The target was a DUF3168 domain-containing protein, with the sequence: MVDIKQIYFDLGNAVKGICDKVYPRNRPKAVDTKIGSYIVVSLPYSIRNNEMNYDGSYNDYTTTIQIEVYVRDKASSANPNGFSPSEMDKKVKAVLERFPISTDNIIVTRPNVAIQADDGAGFSVTIIQGRLRTR

The starting design was a 67-residue minibinder: SERDRLIRRIRRLERRVEDYARRTGEDISVEVRLSDRVDEELLRSVLRIIRAFLEVNGVPELWEGVN

The two are predicted to dock like this:
Amino acid sequence: MVDIKQIYFDLGNAVKGICDKVYPRNRPKAVDTKIGSYIVVSLPYSIRNNEMNYDGSYNDYTTTIQIEVYVRDKASSANPNGFSPSEMDKKVKAVLERFPISTDNIIVTRPNVAIQADDGAGFSVTIIQGRLRTR
Amino acid sequence: SERDRLIRRIRRLERRVEDYARRTGEDISVEVRLSDRVDEELLRSVLRIIRAFLEVNGVPELWEGVN
């Protein structure tokens, strides 16, 4: 059985402490100006059965997970909570170094990276996707 | 220019990862979107991210290439 709440808890716990906040599912509509960085963890695709047991049940499911790292653009008088580009790569590197994400419930491996250096909304974004398999 | 050289390095690394994935069947990729206003500091940050990505995926040799 797939426990989606447990997956979100495990993913959030795995990446906590890297940025100011971790949000599940969706990018927040508004972010407090005091927040310089945050992470969004999500399951953008359906969860697939990986292998059927002898009795026709499944105990091994797979999906793609997504970890979005948002870093507020470089600090200025108009944006005092921003970071330099080296803070962006430090935060992304810290996330990548958490792989493989392994708990009693899941393992997440093979991170893929899509980097968007300017999202047009005051943040730089790096999207990390990994392959989740349930235990 | 240094900016152009860094961009070419990034594109070369993207191609190396793509070629590796094709050769091996591994589900590995990196994609970089750059605006016209990206400076050298940000490009160097992107390269450091790519290097970390290669190390975590167990293919650090793609950083320098096999030539």

The site combined a target strand running from N112 to A117, a helix bearing M88, D89, V92, K93 and L96, and loop residues including P85, R110 and P111. The binder's first strand paired with the target strand through backbone hydrogen bonds, while its second helix lay across both strand and helix. All structures and binding effects here were computed, not measured. Each trial was compared with the parent sequence, meaning the best design up to that point.

Applied to this binder, S to Q at position 29 was predicted to be neutral for binding. Glutamine kept the backbone hydrogen bonds to target N112 and V113 and leaned against N112, while binder F53 lost its contact with that residue. The strand pairing apparently tolerated a longer side chain, but the substitution was not kept.

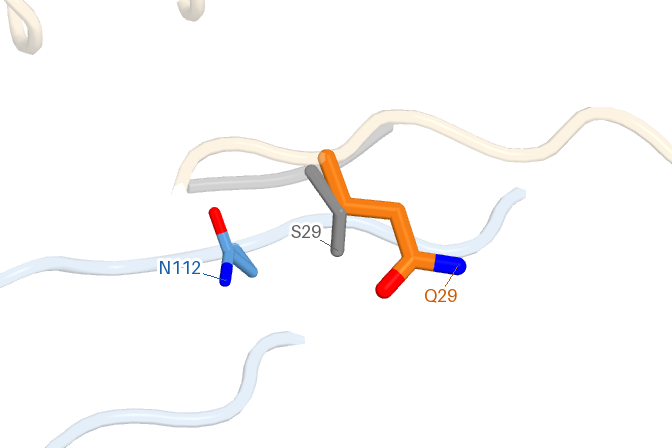
S to Q at position 29 beside target N112, with the old side chain gray, the new one orange and the target's residues blue. In every panel, a dashed line is a polar contact in that particular model; only those that persist from model to model count as bonds in the text.

In silico, the affinity of the variant with R to P at position 33 fell far below that of the parent sequence, and the complex could not be modelled reliably. R33 had paired its backbone with target I115. Proline has no amide hydrogen and fits strands poorly, so it probably disrupted that pairing.

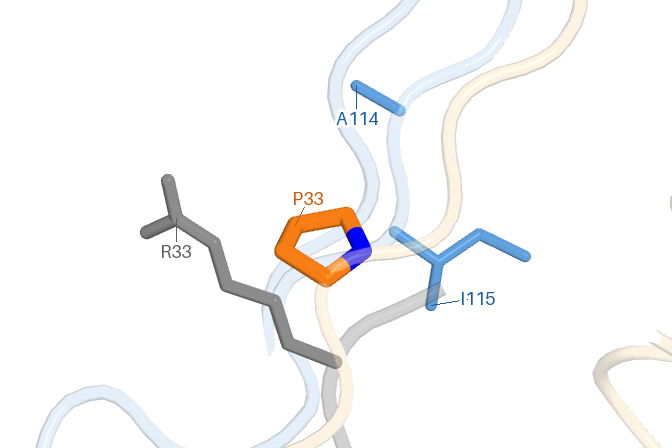
R to P at position 33, near target A114 and I115.

With S to T at position 45, R to N at 48, F to Y at 53 and N to A at 57 in place, predicted binding was weaker. T45 kept serine's contacts, and N48 replaced the salt bridge to target D89 with a hydrogen bond. Y53 gained a hydrogen bond to the target's P111 backbone, while A57 gave up asparagine's bonds to R110 and P111. The cost could not be assigned to any one substitution.

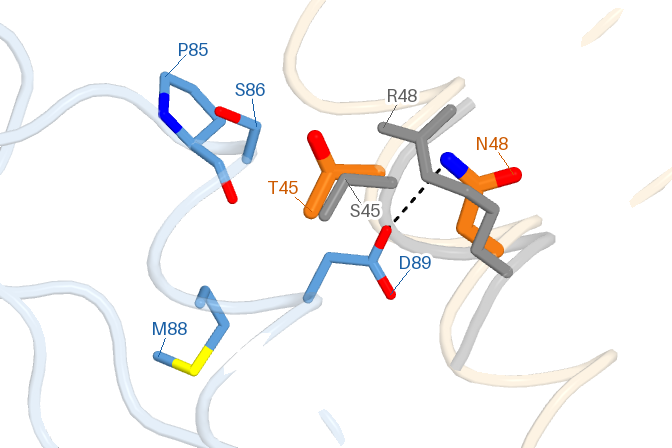
S to T at position 45 and R to N at 48, with target P85, M88 and D89.

Together, I to N at position 28 and S to K at 45 were predicted to be severely detrimental, leaving no trustworthy placement for the binder. I28 had only grazed target N112, whereas S45 had nestled against P85 and D89 and hydrogen-bonded to the P85 backbone. Lysine may have been too long for that spot, though losing the hydrophobic isoleucine could also have mattered.

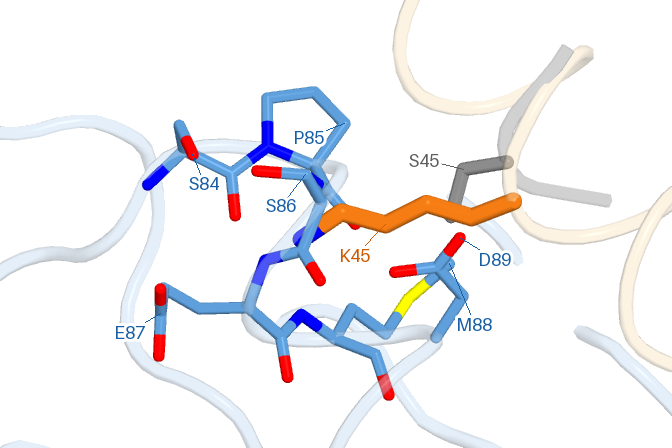
S to K at position 45, laid onto the earlier design's pose, beside target P85, M88 and D89.

For A to R at position 52, computed affinity declined steeply, and the binding mode became uncertain. Alanine had sat against target K93. Arginine would put bulk and positive charge beside that lysine, either of which could explain the loss.

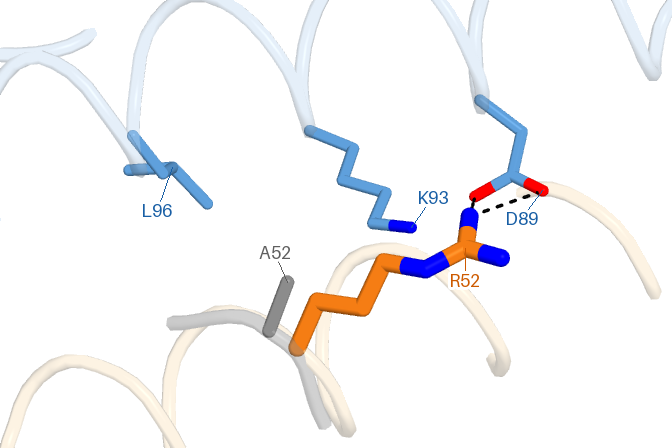
A to R at position 52, facing target D89, K93 and L96.

With L to A at position 42, modelled binding was stronger, and this variant became the parent sequence. Leucine had rested on target A117, whereas alanine only brushed P85. Binder R33 gained contact with Q116 and a backbone hydrogen bond to A117, although F53 lost touch with P111. Removing bulk may have let the strands settle closer together.

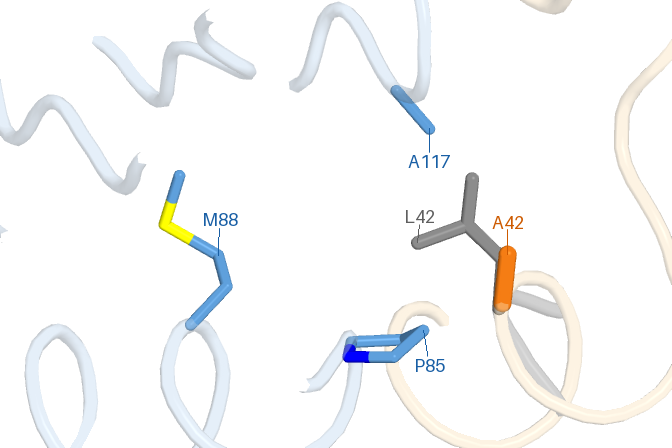
L to A at position 42, among target P85, M88 and A117.

Applied together, V to I at position 30, E to T at 31, F to S at 53 and N to E at 57 were predicted to be highly detrimental, and no dependable complex emerged. V30 and F53 had both covered target V113, E31 had paired with V113 and I115, and N57 had bonded to the P111 backbone. Trading an aromatic ring for serine was one plausible cause among several.

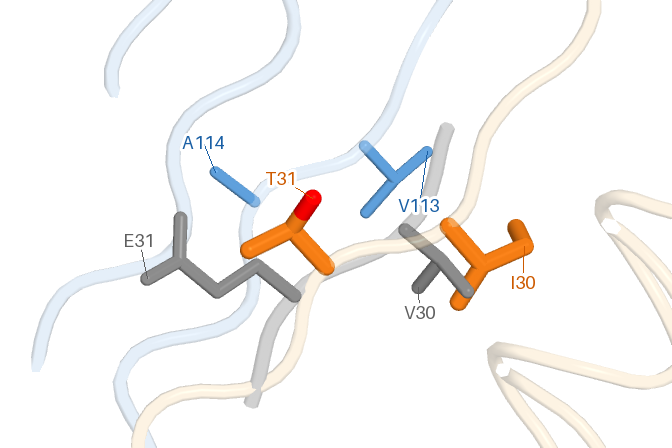
E to T at position 31 and V to I at 30, alongside target V113 and A114.

In silico, the variant with E to W at position 31, S to E at 35, R to D at 48 and F to L at 53 lost much of its affinity, and its position on the target was unresolved. S35 had hydrogen-bonded to target D118 and R48 had formed a salt bridge with D89, so both new acids risked repulsion. The changes beside target V113 and A114, at positions 31 and 53, may have contributed too.

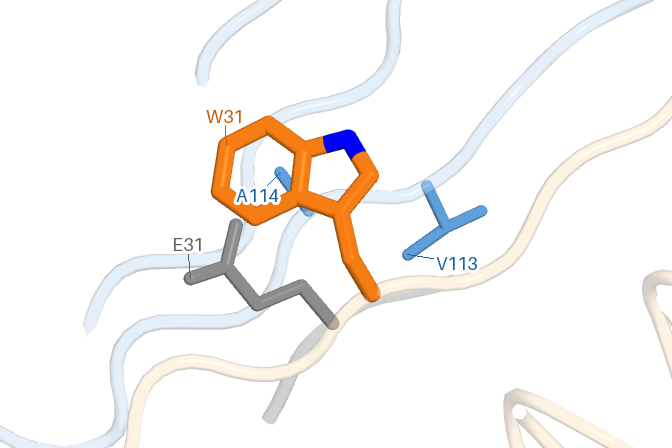
E to W at position 31, next to target V113 and A114.

With R to M at position 9, R to E at 15, S to Y at 29 and V to A at 46 in place, predicted binding was stronger, and all four were carried forward. Tyrosine kept serine's backbone bonds, lay against target N112 and hydrogen-bonded to Q129, a partner that glutamine had not engaged. A46 largely withdrew from I115, and positions 9 and 15, in the first helix, had no lasting target contact before or after. Y29 was an attractive explanation, but it was never tested alone.

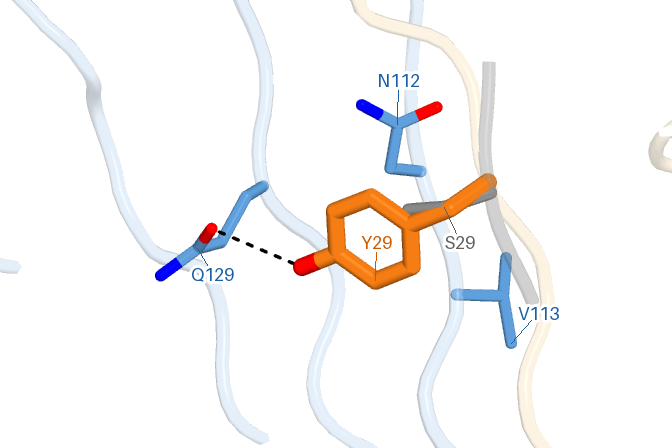
S to Y at position 29, with target N112, V113 and Q129.

The pairing of R to S at position 37 with S to E at 45 was predicted to be detrimental. Position 37 stayed clear of the target. Glutamate exchanged serine's hydrogen bonds to target P85 and D89 for bonds to the E87 and M88 backbone, but brought its negative charge close to D89. That repulsion may have outweighed the new bonds, and binder Y29 also lost its pairing with V113.

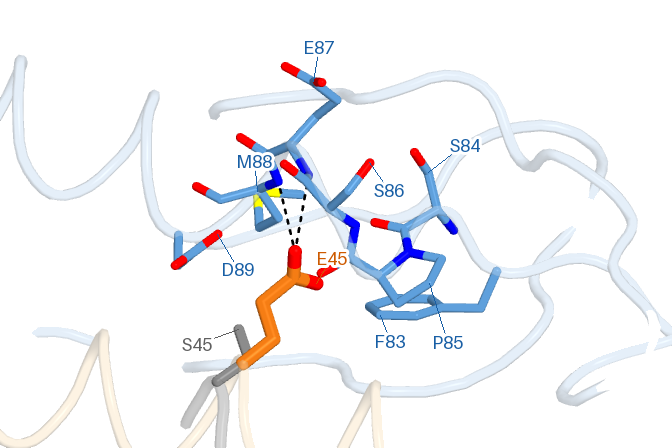
S to E at position 45, near target P85, E87, M88 and D89.

Computed affinity for the variant with E to Q at position 31 and F to L at 53 dropped sharply. Q31 retained glutamate's contacts, and L53 touched target L96 and P111 as well as phenylalanine's partners, N112 and V113. Binder S45 lost its hydrogen bond to D89, but the contacts did not account for so large a fall.

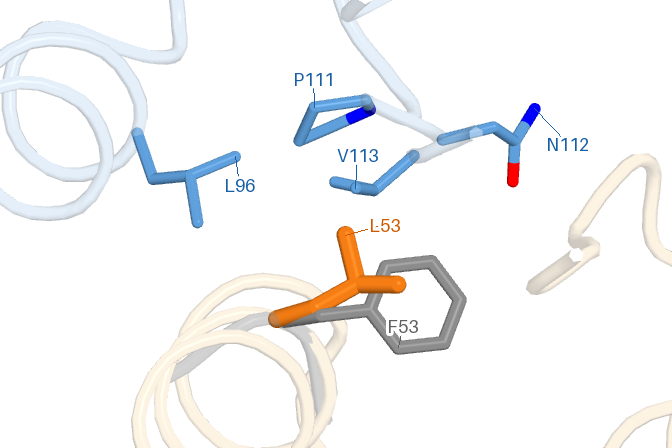
F to L at position 53, among target L96, P111, N112 and V113.

With E to D at position 26, R to E at 33, E to M at 41 and F to Y at 53, modelled binding was much weaker. D26 kept the salt bridge to target R110, M41 added contact with A78, and Y53 hydrogen-bonded to N112. However, E33 lost arginine's contact with Q116, and binder Y29, A42 and S45 loosened from V113, P85 and D89, respectively. No single culprit stood out.

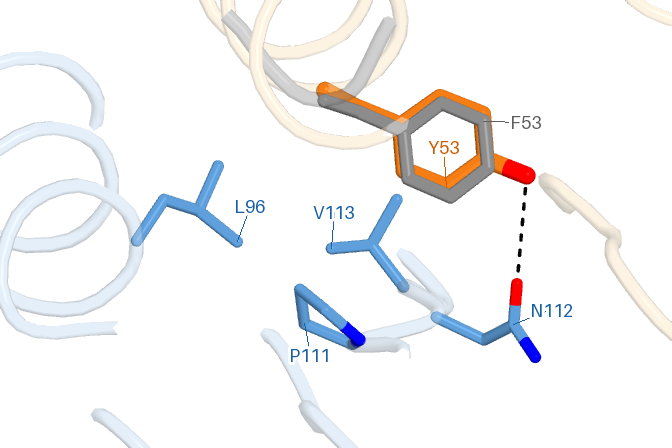
F to Y at position 53, with target L96, P111, N112 and V113.

Applied to the parent sequence, L to A at position 43 and W to F at 63 were predicted to be beneficial, and both were kept. Neither position, in the second helix and the tail respectively, contacted the target consistently before or after. Elsewhere, binder I49 gained contact with target M88, A52 with K93, and N57 hydrogen-bonded to R110, while the Y29–V113 and S45–D89 hydrogen bonds disappeared. The smaller side chains may have acted indirectly, by changing how the helix sat.

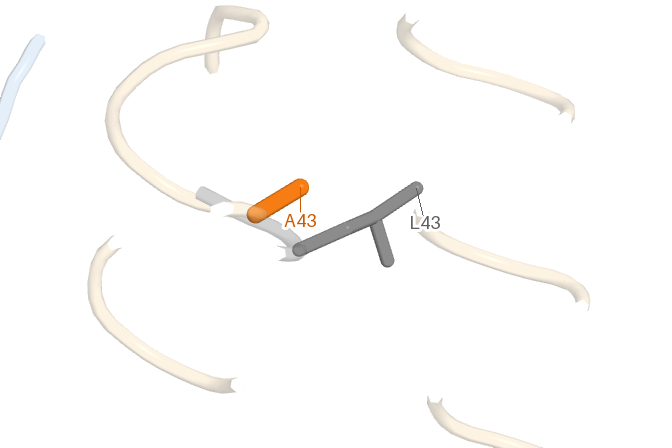
L to A at position 43, with no target residue close enough to be drawn.

In silico, affinity declined with I to M at position 49. Methionine kept the contacts with target M88, D89 and V92 and extended to I115, while binder N57 lost its bond to R110. The more rigid, branched isoleucine may have suited this largely hydrophobic patch better despite its shorter reach.

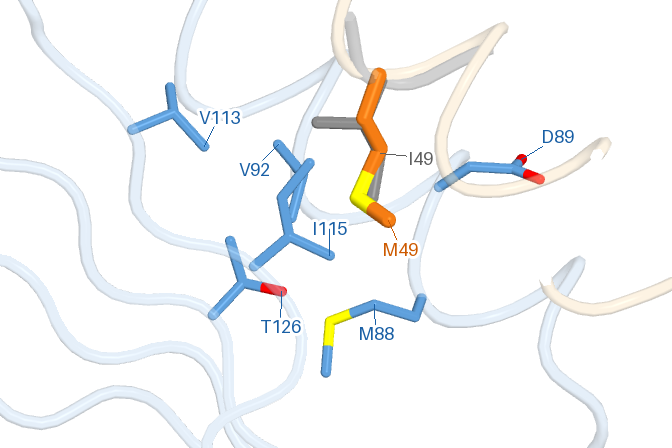
I to M at position 49, surrounded by target M88, D89, V92 and I115.

With R to K at position 48 in place, predicted binding was about the same, and the parent sequence stood. Lysine still lay against target D89 but formed no salt bridge, while binder S45 regained its hydrogen bond to D89. The salt bridge itself thus seemed dispensable, at least with a positive charge still nearby.

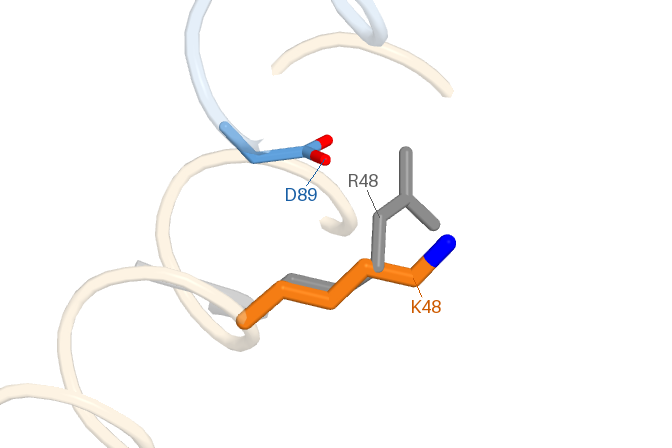
R to K at position 48, beside target D89.

At the same site, R to P at position 48 was predicted to be strongly detrimental, with no credible bound arrangement. Proline removed the charge facing target D89 and, probably more seriously, would have distorted the middle of the helix that carried much of the interface.

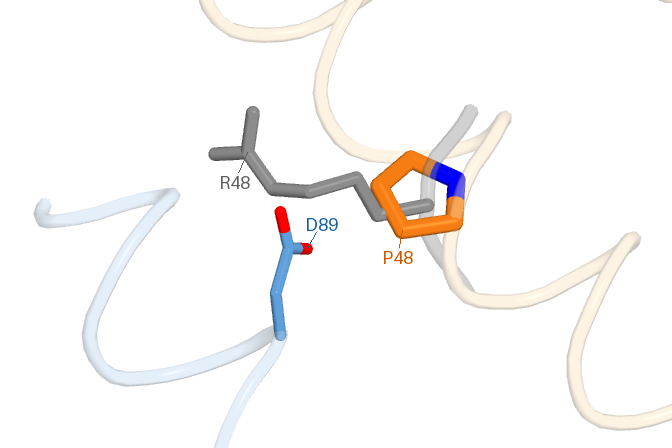
R to P at position 48, opposite target D89.

For the variant with D to L at position 27, E to S at 31, S to V at 45 and N to H at 57, computed affinity went down. L27 kept the backbone bond to target N112, S31 paired with V113 and I115 where glutamate had made only faint contact, and V45 touched P85 and M88 in addition to D89. H57 kept the bond to P111 but lost the one to R110, and binder F53 left N112. These mixed changes did not clearly explain the decline.

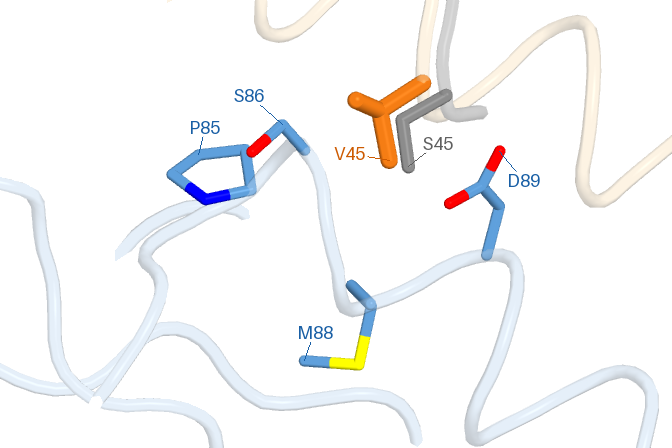
S to V at position 45, against target P85, M88 and D89.

With R to H at position 33, modelled binding matched that of the parent sequence, which was retained. Arginine had by then only skimmed the target strand, whereas histidine paired with I115 and rested on Q116. Binder I49 and N57, however, lost their contacts with M88 and R110, perhaps offsetting that gain. Unlike proline, histidine preserved a backbone able to pair.

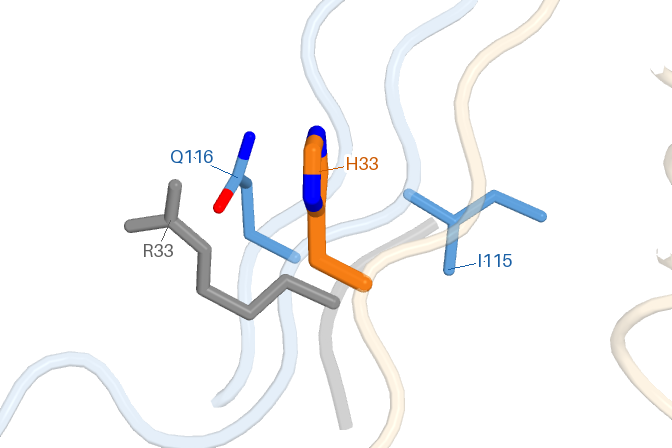
R to H at position 33, alongside target I115 and Q116.

In combination, I to Q at position 28 and S to W at 35 were predicted to be very detrimental. Where isoleucine had grazed target N112, glutamine met R110 and hydrogen-bonded to the P111 backbone. Tryptophan lost serine's bond to D118 and found no stable replacement. Losing that anchor, or the hydrophobic side chain at 28, could have been responsible.

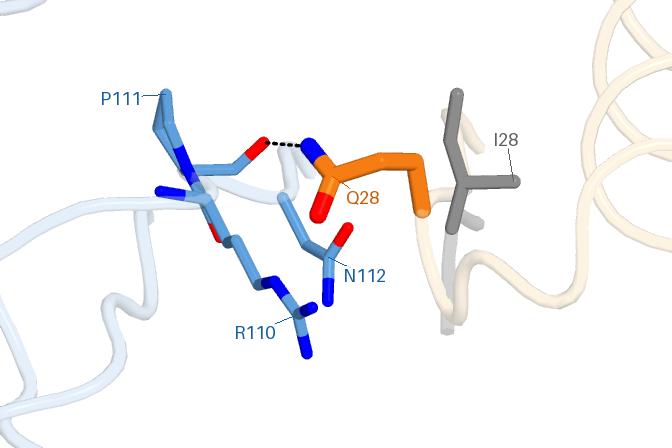
I to Q at position 28, near target R110, P111 and N112.

The best design overall came from the thirteenth trial and was predicted to bind far better than the start, with a confidently modelled interface. It carried M9, E15, Y29, A42, A43, A46 and F63: SERDRLIRMIRRLEERVEDYARRTGEDIYVEVRLSDRVDEEAARSALRIIRAFLEVNGVPELFEGVN

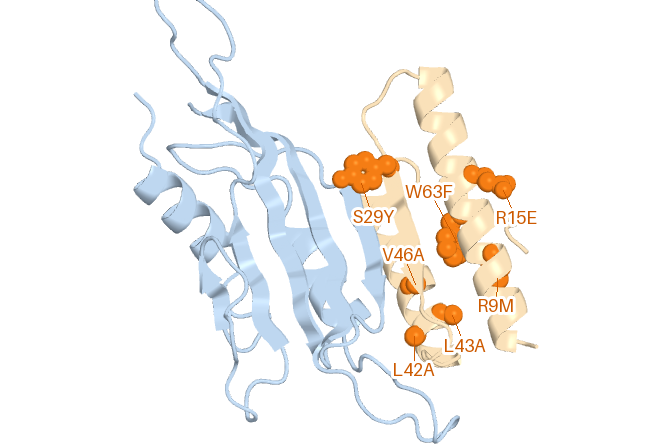
The final complex, with the target pale blue, the binder pale orange and side chains that differ from the start as orange spheres.

For this target, the predictions favored a binder helix with a closely fitting, mostly hydrophobic face: I49 against target M88 and V92, a small A52 against K93, F53 over N112 and V113, and V56 against L96 and P111. Near target D89, they favored a small serine at 45 and arginine or lysine at 48. Around the rim, binder E26 and N57 engaged R110, D27 held N112 through a backbone bond, and S35 reached D118. Every variant replacing I28, E31, S35, S45, F53 or N57 fared worse, although always with other substitutions present.

The predictions also favored less bulk along the second helix, clearly at 42 and, in combinations only, at 43 and 46, and they accommodated tyrosine at 29 against the target strand. They disfavored proline in the pairing strand or the contact helix, arginine facing K93, methionine at 49 and, less certainly, acidic side chains near D89 or D118. Extra contacts alone were a poor guide to predicted affinity.